The target is a cystatin-like protein from the nasuta subgroup, and the sequence may be one domain of it.

Target sequence: MVAIKLLFLTIFTLVNLSNGKPRLLKGHEHYAAKTRFLHALRYVAAVGGPKYKVSSIGAVSNEIRFGSLDIYDVDLFIGTPKPVQQCQVKIWSRPWKPGSGINIKISCDGTLEFETDY

The binder is a nanobody, numbered here sequentially along the chain shown.

Starting design: QVQLVESGGGLVQPGGSLRLSCAASGFDFDIYSMAWFRQAPGKEREGVSWLDPFGESATYVDSVKDRFTISRHNANNTVYLQMNMLKPEDTAIYYCAADSSPLPVEDEEEYDYWGQGTQVTVSS

Structure prediction before any mutation:
């Protein structure tokens, strides 16, 4: 009983530590993240999602949250010309899940616009 | 200020080759899809080739497949069109164009930025 409680506490502590605060990506890591983001938008369009164009790519952060979570602050639009939307795109990589283990969420102006797995 | 400047056009005999270049400035070239369009005398402008921001996916109008190759060099902000086995019907003004979509679109109305064009003349 005590050994099981100590194991549970240790597991709970490790899980909480792995949910640390986001780390801002800079320099080479930001450039690499920009590349991942553009590939994700291309996939979204290819699977019948919105065909976003990019006005700007701002801050990118990463956090460990049962996998690796990239969070993109971006300005996007559809078509020409349409009002630019302020969006947050989340790319969540969990390699142990079926398929590629990647989830993509696009939220703009506070509204979830699209979500897909691949 | 955005600029797209084409070069490499000229007069060439049928069966010959030319390489067009398009130098880009004033925008983040790495996030733009690039395309070549052409306009022959008395005809509407038509798409020739389209390339994604990474240079990984290229498409071509049927009439130039296996003769033309689009490529890009992002470190130099330049897109290229290698034109081989040129025919008189390839005679046109060739335009470079840019769009901020990661998946290239074929419709010319989607393209934000345009060069002034370079003349290609294929004649014996």
């Amino acid at each position: 009983m005590v050994a099981i409680k100590l194991l549970f506490l240790t597991i709970f502590t490790l899980v909480n530590l792995s949910n640390g605060k986001p780390r801002l990506l800079k320099g080479h890591e930001h450039y690499a993240a920009k590349t991942r983001f553009l590939h994700a938008l291309r996939y979204v369009a290819a699977v019948g999602g919105p065909k976003y164009k990019v006005s700007s790519i701002g801050a990118v952060s990463n956090e460990i949250r049962f996998g690796s979570l990239d969070i993109y602050d971006v300005d996007l639009f559809i078509g020409t010309p349409k009002p630019v939307q302020q969006c947050q795109v989340k790319i969540w990589s969990r390699p142990w899940k079926p398929g590629s283990g990647i989830n993509i969420k696009i939220s703009c102006d506070g509204t979830l616009e699209f979500e897909t797995d691949y | 200020q955005v600029q797209l400047v084409e070069s490499g056009g000229g007069l060439v005999q049928p069966g010959g080759s030319l390489r067009l270049s398009c130098a880009a400035s004033g925008f983040d070239f790495d996030i733009y899809s690039m395309a070549w369009f052409r306009q022959a005398p008395g005809k509407e402008r038509e798409g020739v080739s389209w390339l994604d921001p990474f240079g990984e996916s290229a498409t071509y109008v049927d009439s130039v497949k296996d003769r033309f190759t689009i490529s890009r060099h992002n470190a130099n902000n330049t897109v290229y069109l290698q034109m081989n086995m040129l025919k008189p019907e390839d005679t046109a003004i060739y335009y470079c164009a840019a769009d901020s979509s990661p998946l290239p679109v074929e419709d010319e109305e989607e393209y934000d930025y345009w060069g002034q064009g370079t003349q290609v003349t294929v004649s014996s």

Every structure and every outcome below is computed rather than measured, so whether any of these designs really binds is unknown.

## Mutant 1: D99G and L103F

Carrying D99G and L103F, both in CDR3, this mutant is predicted to bind far more weakly than the starting design, which remains the running best. In the running best, the binder's Asp99 forms a salt bridge with the target's Lys53 and packs against it, while Leu103 only grazes the target's Arg42. Glycine has no side chain to offer Lys53, and losing that charge pair may contribute. The mutant is no longer placed with confidence on the target, so the share of each mutation stays unknown.

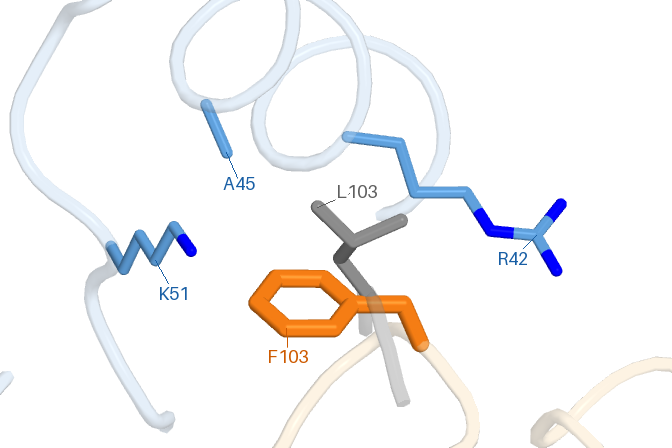
Close-up of L103F with the target's Arg42, Ala45 and Lys51; the old side chain is gray, the new one orange and the target's residues blue. Dashes in these pictures mark polar contacts in a single prediction; some don't hold up in repeat predictions, and the text doesn't count them.

## Mutant 2: D30I and L103E

With D30I in CDR1 and L103E in CDR3, the mutant outperforms the starting design in silico and becomes the running best. Asp30 has only slight contact with the target's Tyr31 and Leu38; Ile30 packs on Tyr31 and Lys34. Glu103 forms a salt bridge with the target's Arg42, where Leu103 made only marginal contact. Elsewhere, the binder's Ile31 gains contact with the target's Ile57, but Glu56 loses its salt bridge with Arg42. A nonpolar side chain at 30 and an acid facing Arg42 plausibly help, though the two mutations were not separated.

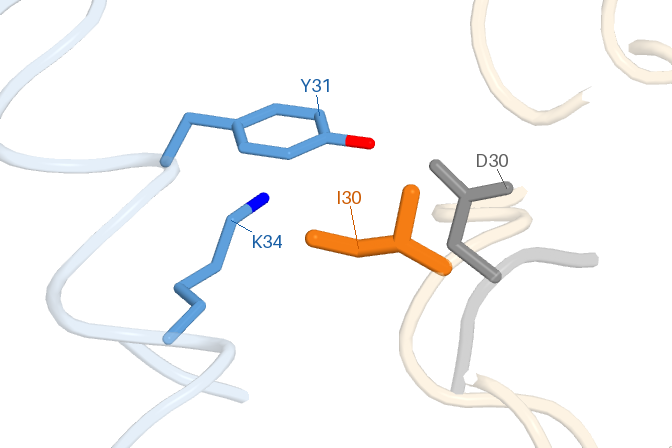
Close-up of D30I with the target's Tyr31 and Lys34.

## Mutant 3: S33N and D112S

Adding S33N in CDR1 and D112S in CDR3 gives a better predicted binder, and both mutations are carried forward in the new running best. Neither position has a steady contact with the target, before or after. The changes appear at neighbors: the binder's Pro102 now packs on the target's Ala45 and Lys51, and Ser100 packs on Val54. Against that, Ser100 loses a backbone-to-backbone hydrogen bond with Val54, Glu56 loses its hydrogen bond to His39, and Ile31 loses Ile57. These mixed contacts do not clearly explain the gain.

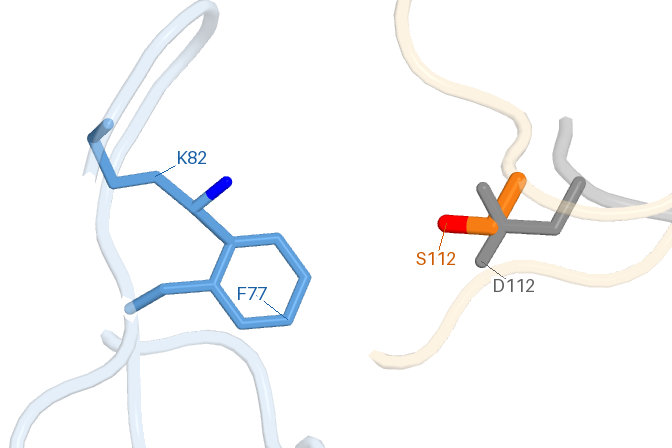
Close-up of D112S with the target's Phe77 and Lys82.

## Mutant 4: D52V and E110S

D52V in CDR2 and E110S in CDR3 together are predicted to impair binding, so the running best is unchanged. Asp52 has a salt bridge with the target's Arg42; Val52 has no steady contact. Glu110 pairs its charge with the target's Lys53 and also makes a hydrogen bond to it through its own backbone. Ser110 keeps only the backbone bond. The binder also shifts on the target, rearranging contacts around Ile30, Ile31 and Phe54. Removing two acids that face basic residues is a likely reason for the decline, without showing which loss matters more.

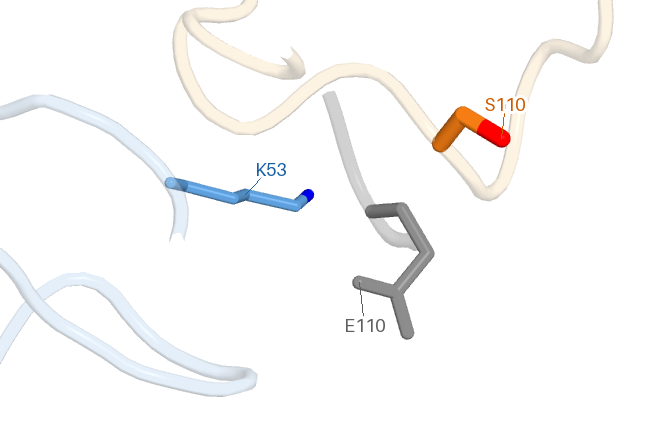
Close-up of E110S with the target's Lys53.

## Mutant 5: I31V and S101Y

Predicted affinity decreases sharply with I31V in CDR1 and S101Y in CDR3, and the running best stays in place. Ile31 packs on the target's Leu38 and Val54, whereas the smaller Val31 keeps only Leu38. Tyr101 actually gains contact, packing on Lys51 as well as the Lys53 that Ser101 already touched. One lost contact and one gained do not account for so large a drop.

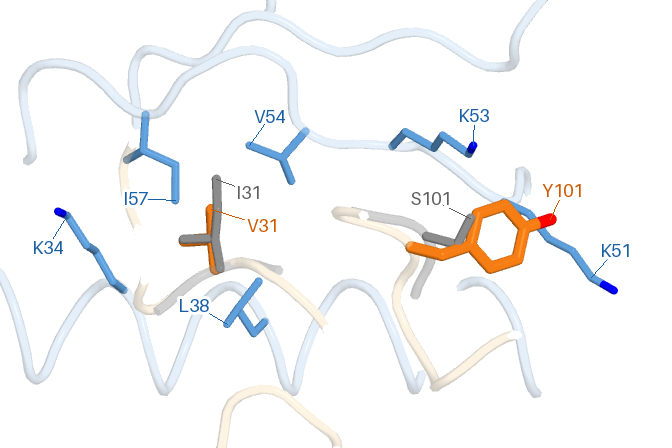
Close-up of I31V and S101Y with the target's Lys34, Leu38, Lys51, Lys53, Val54 and Ile57.

## Mutant 6: Y32L and P102Q

The pair Y32L in CDR1 and P102Q in CDR3 makes a much poorer predicted binder, and neither mutation is kept. In the running best, Tyr32 lies at the edge of the contact, near the target's Val54 and Ser55, while Pro102 packs on Ala45, Lys51 and Tyr52. Glutamine is larger and more polar than proline, so it may fit that contact poorly. With the mutant's placement uncertain, Y32L cannot be ruled out as the cause.

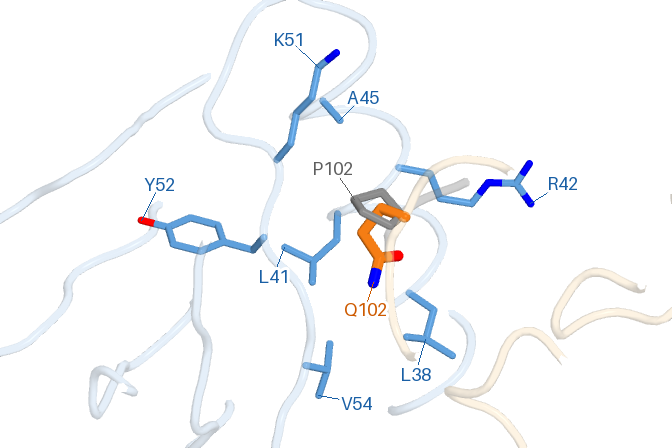
Close-up of P102Q with the target's Leu38, Leu41, Arg42, Ala45, Lys51, Tyr52 and Val54.

## Mutant 7: I30P and S100N

I30P in CDR1 and S100N in CDR3 are together predicted to impair binding severely, leaving the running best as it was. Ile30 packs on the target's Tyr31 and Lys34. Ser100 packs on Val54, and its side chain forms a hydrogen bond to that residue's backbone. Asparagine is polar too but bulkier, which may upset this close contact. No trustworthy placement emerges to show what replaces either interaction.

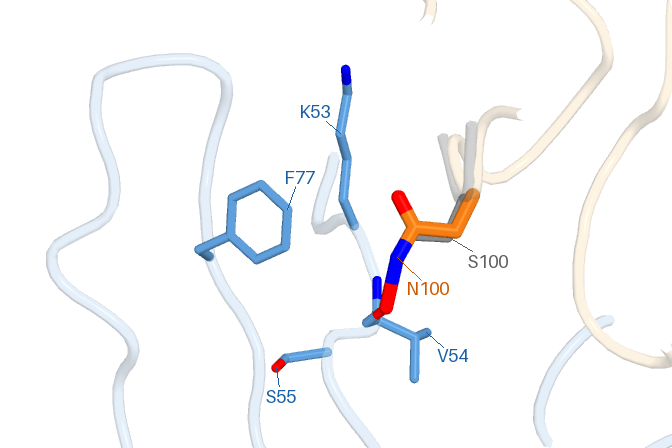
Close-up of S100N with the target's Lys53, Val54, Ser55 and Phe77.

## Mutant 8: D28L and S100P

This mutant, with D28L in CDR1 and S100P in CDR3, underperforms the running best in silico by a wide margin and is set aside. Asp28 holds a salt bridge with the target's Lys34, which uncharged leucine cannot make. Proline likewise lacks the hydroxyl through which Ser100 bonds to the backbone of Val54. Either loss could contribute, and the modelled complex is too uncertain to divide the blame.

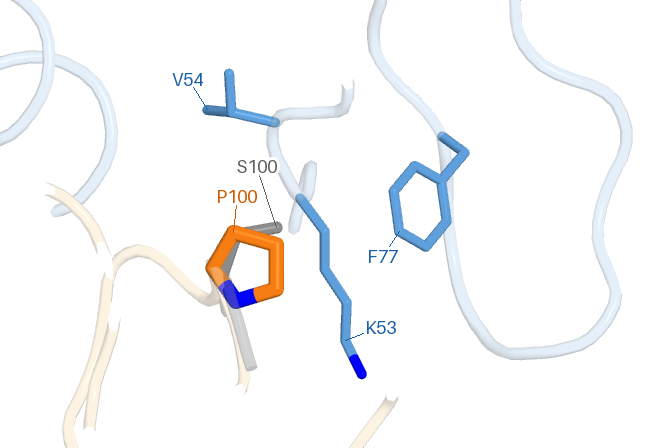
Close-up of S100P with the target's Lys53, Val54 and Phe77.

## Mutant 9: F54Y and P102G

Combining F54Y in CDR2 with P102G in CDR3 yields a far weaker predicted binder, so the running best carries on unchanged. Phe54 packs on the target's Thr35, Leu38, His39 and Arg42; tyrosine keeps the ring but adds a polar hydroxyl. Glycine removes the side chain with which Pro102 covers Ala45, Lys51 and Tyr52. That lost surface is a plausible contributor, but the mutant gives no reliable view of its contacts.

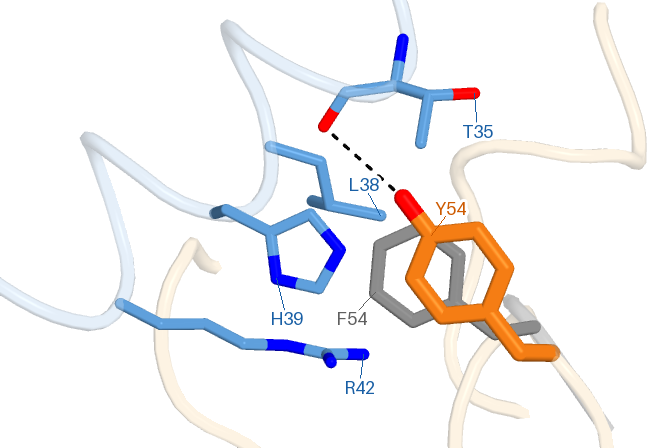
Close-up of F54Y with the target's Thr35, Leu38, His39 and Arg42.

## Mutant 10: Y32D and P102L

Y32D in CDR1 plus P102L in CDR3 is predicted to bind much more weakly than the running best, which is retained. Aspartate swaps the aromatic ring of Tyr32, at the edge of Val54 and Ser55, for a small charged group. Leucine at 102 is nonpolar like proline, so lost polarity matching cannot explain this result; its larger size may suit the contact with Ala45, Lys51 and Tyr52 less well. The binding arrangement is again unclear, and the two effects remain tangled.

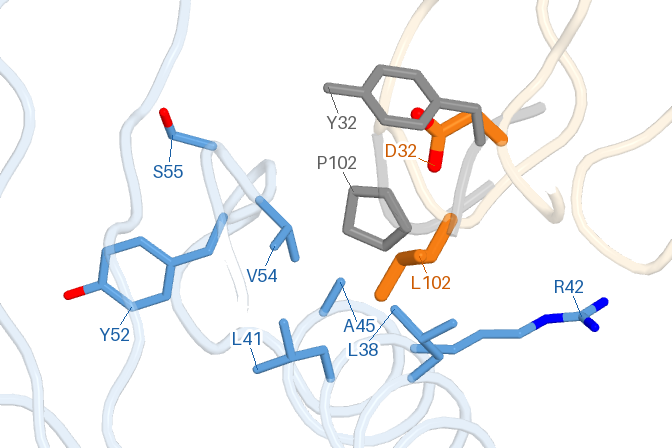
Close-up of P102L and Y32D with the target's Leu38, Leu41, Arg42, Ala45, Tyr52, Val54 and Ser55.

## Mutant 11: I30F and S101D

With I30F in CDR1 and S101D in CDR3, predicted affinity decreases greatly, and the running best does not change. Phe30 remains nonpolar but is larger than the Ile30 that packs on the target's Tyr31 and Lys34, so size may be a problem there. Asp101 would bring a negative charge near the basic Lys53, which Ser101 contacts, so simple charge matching does not explain the fall. The model offers no dependable contacts for the mutant.

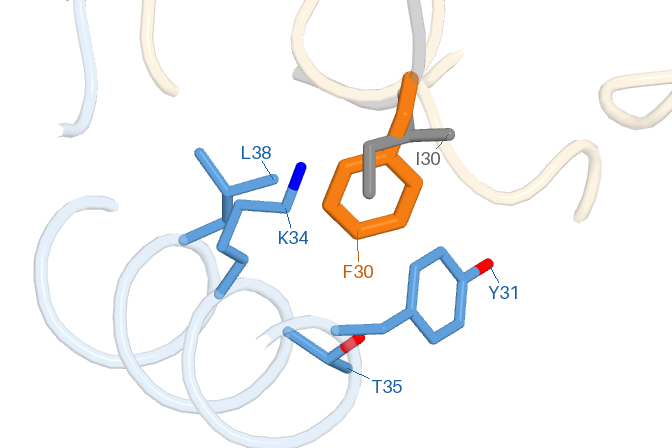
Close-up of I30F with the target's Tyr31, Lys34, Thr35 and Leu38.

## Mutant 12: D52E and S100Y

D52E in CDR2 and S100Y in CDR3 produce a much poorer predicted binder; the running best holds. Glutamate keeps the negative charge that Asp52 directs at the target's Arg42, but is longer. Tyrosine keeps a hydroxyl at 100 but is far larger than serine, and may not fit the close contact with Val54. Confidence in the complex is lost, so neither mutation can be singled out.

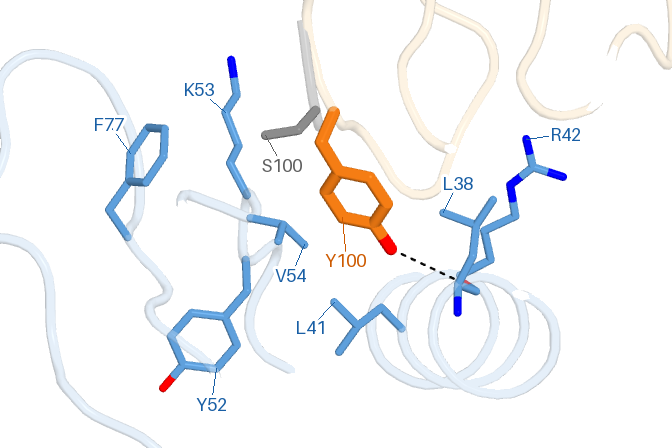
Close-up of S100Y with the target's Leu38, Leu41, Arg42, Tyr52, Lys53, Val54 and Phe77.

## Mutant 13: A58T and S100T

A58T in CDR2 and S100T in CDR3 are together predicted to improve binding, and this mutant becomes the running best. Position 58 has no steady target contact with either residue. Thr100 keeps both the packing on Val54 and the side-chain hydrogen bond to its backbone; it retains serine's hydroxyl and is only slightly larger. The binder's Glu56 regains its hydrogen bond to the target's His39 and its salt bridge with Arg42, and Glu103 also pairs with Arg42. Ile30 gives up Lys34. The restored charge pairs may explain the gain, whichever mutation prompts them.

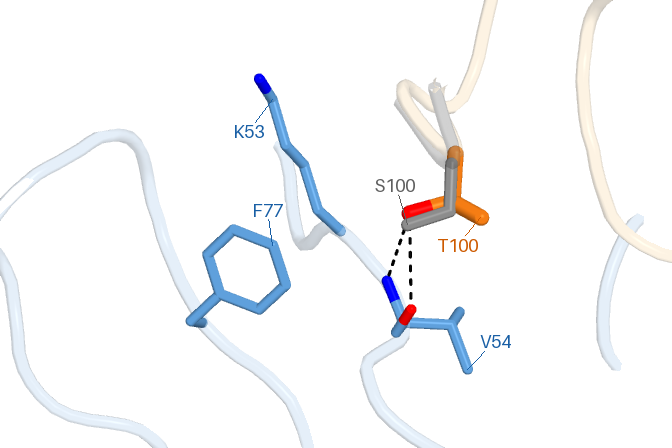
Close-up of S100T with the target's Lys53, Val54 and Phe77.

## Mutant 14: E56D and P104D

Bringing in E56D in CDR2 and P104D in CDR3 is predicted to weaken binding greatly, so the running best is kept. Glu56 bonds to the target's His39 and pairs with Arg42. Aspartate has the same charge but a shorter side chain, which may not reach both partners. Pro104 has no steady target contact, yet its replacement by a charged residue could also matter. The mutant's uncertain placement leaves this open.

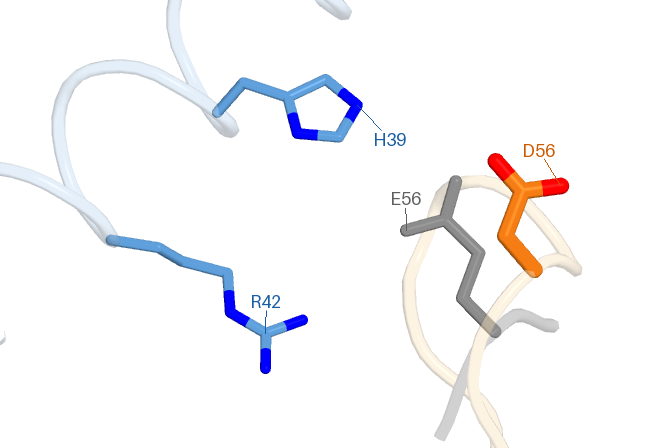
Close-up of E56D with the target's His39 and Arg42.

## Mutant 15: I30S and P104D

I30S in CDR1, joined with P104D in CDR3, underperforms the running best heavily in silico and is not adopted. Ile30 packs on the target's Tyr31; serine is smaller and polar, so it offers less nonpolar surface there. The prediction does not settle on a clear complex, and P104D may share responsibility.

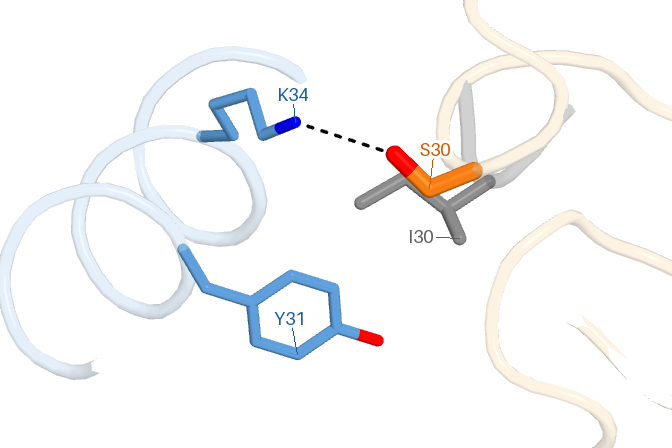
Close-up of I30S with the target's Tyr31 and Lys34.

## The overall best

The mutant with A58T and S100T is the overall best, and it also carries D30I, L103E, S33N and D112S. It is a far better predicted binder than the starting design, though its modelled interface is only moderately certain.

Final design: QVQLVESGGGLVQPGGSLRLSCAASGFDFIIYNMAWFRQAPGKEREGVSWLDPFGESTTYVDSVKDRFTISRHNANNTVYLQMNMLKPEDTAIYYCAADTSPEPVEDEEEYSYWGQGTQVTVSS

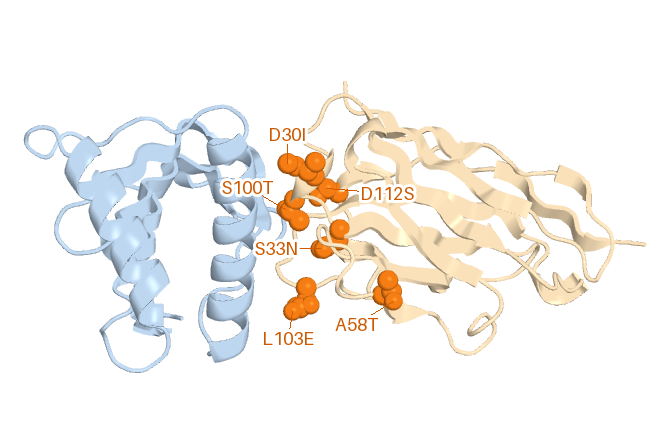
The whole final complex, with the target pale blue, the binder pale orange and the side chains that differ from the start as orange spheres.

## What this target wants from a binder

The predictions favor acids facing the target's basic residues: Asp28 toward Lys34; Asp99 and Glu110 toward Lys53; Asp52, Glu56 and Glu103 toward Arg42. Charge alone may not be enough, since D52E and E56D keep it yet appear in mutants predicted to be much weaker.

Between these charges, the target offers nonpolar surface. Isoleucine is favored at 30, beside Tyr31; proline, phenylalanine and serine there all came with large predicted losses. Ile31 covers Leu38, Val54 and Ile57, and Phe54 packs across Thr35, Leu38, His39 and Arg42. Pro102 sits on Ala45, Lys51 and Tyr52, and glutamine, glycine and leucine all fared badly in its place.

Position 100 seems to want a small side chain with a hydroxyl to bond to Val54's backbone: serine and threonine suit it, while mutants with asparagine, proline or tyrosine fell far behind. Serine is also the safer choice at 101, and tyrosine at 32.

Positions without steady target contact still deserve care. S33N, D112S and A58T came with gains, while P104D appeared only in much weaker predicted binders. Because every mutant combined two mutations, these preferences are best treated as leads, each worth testing alone.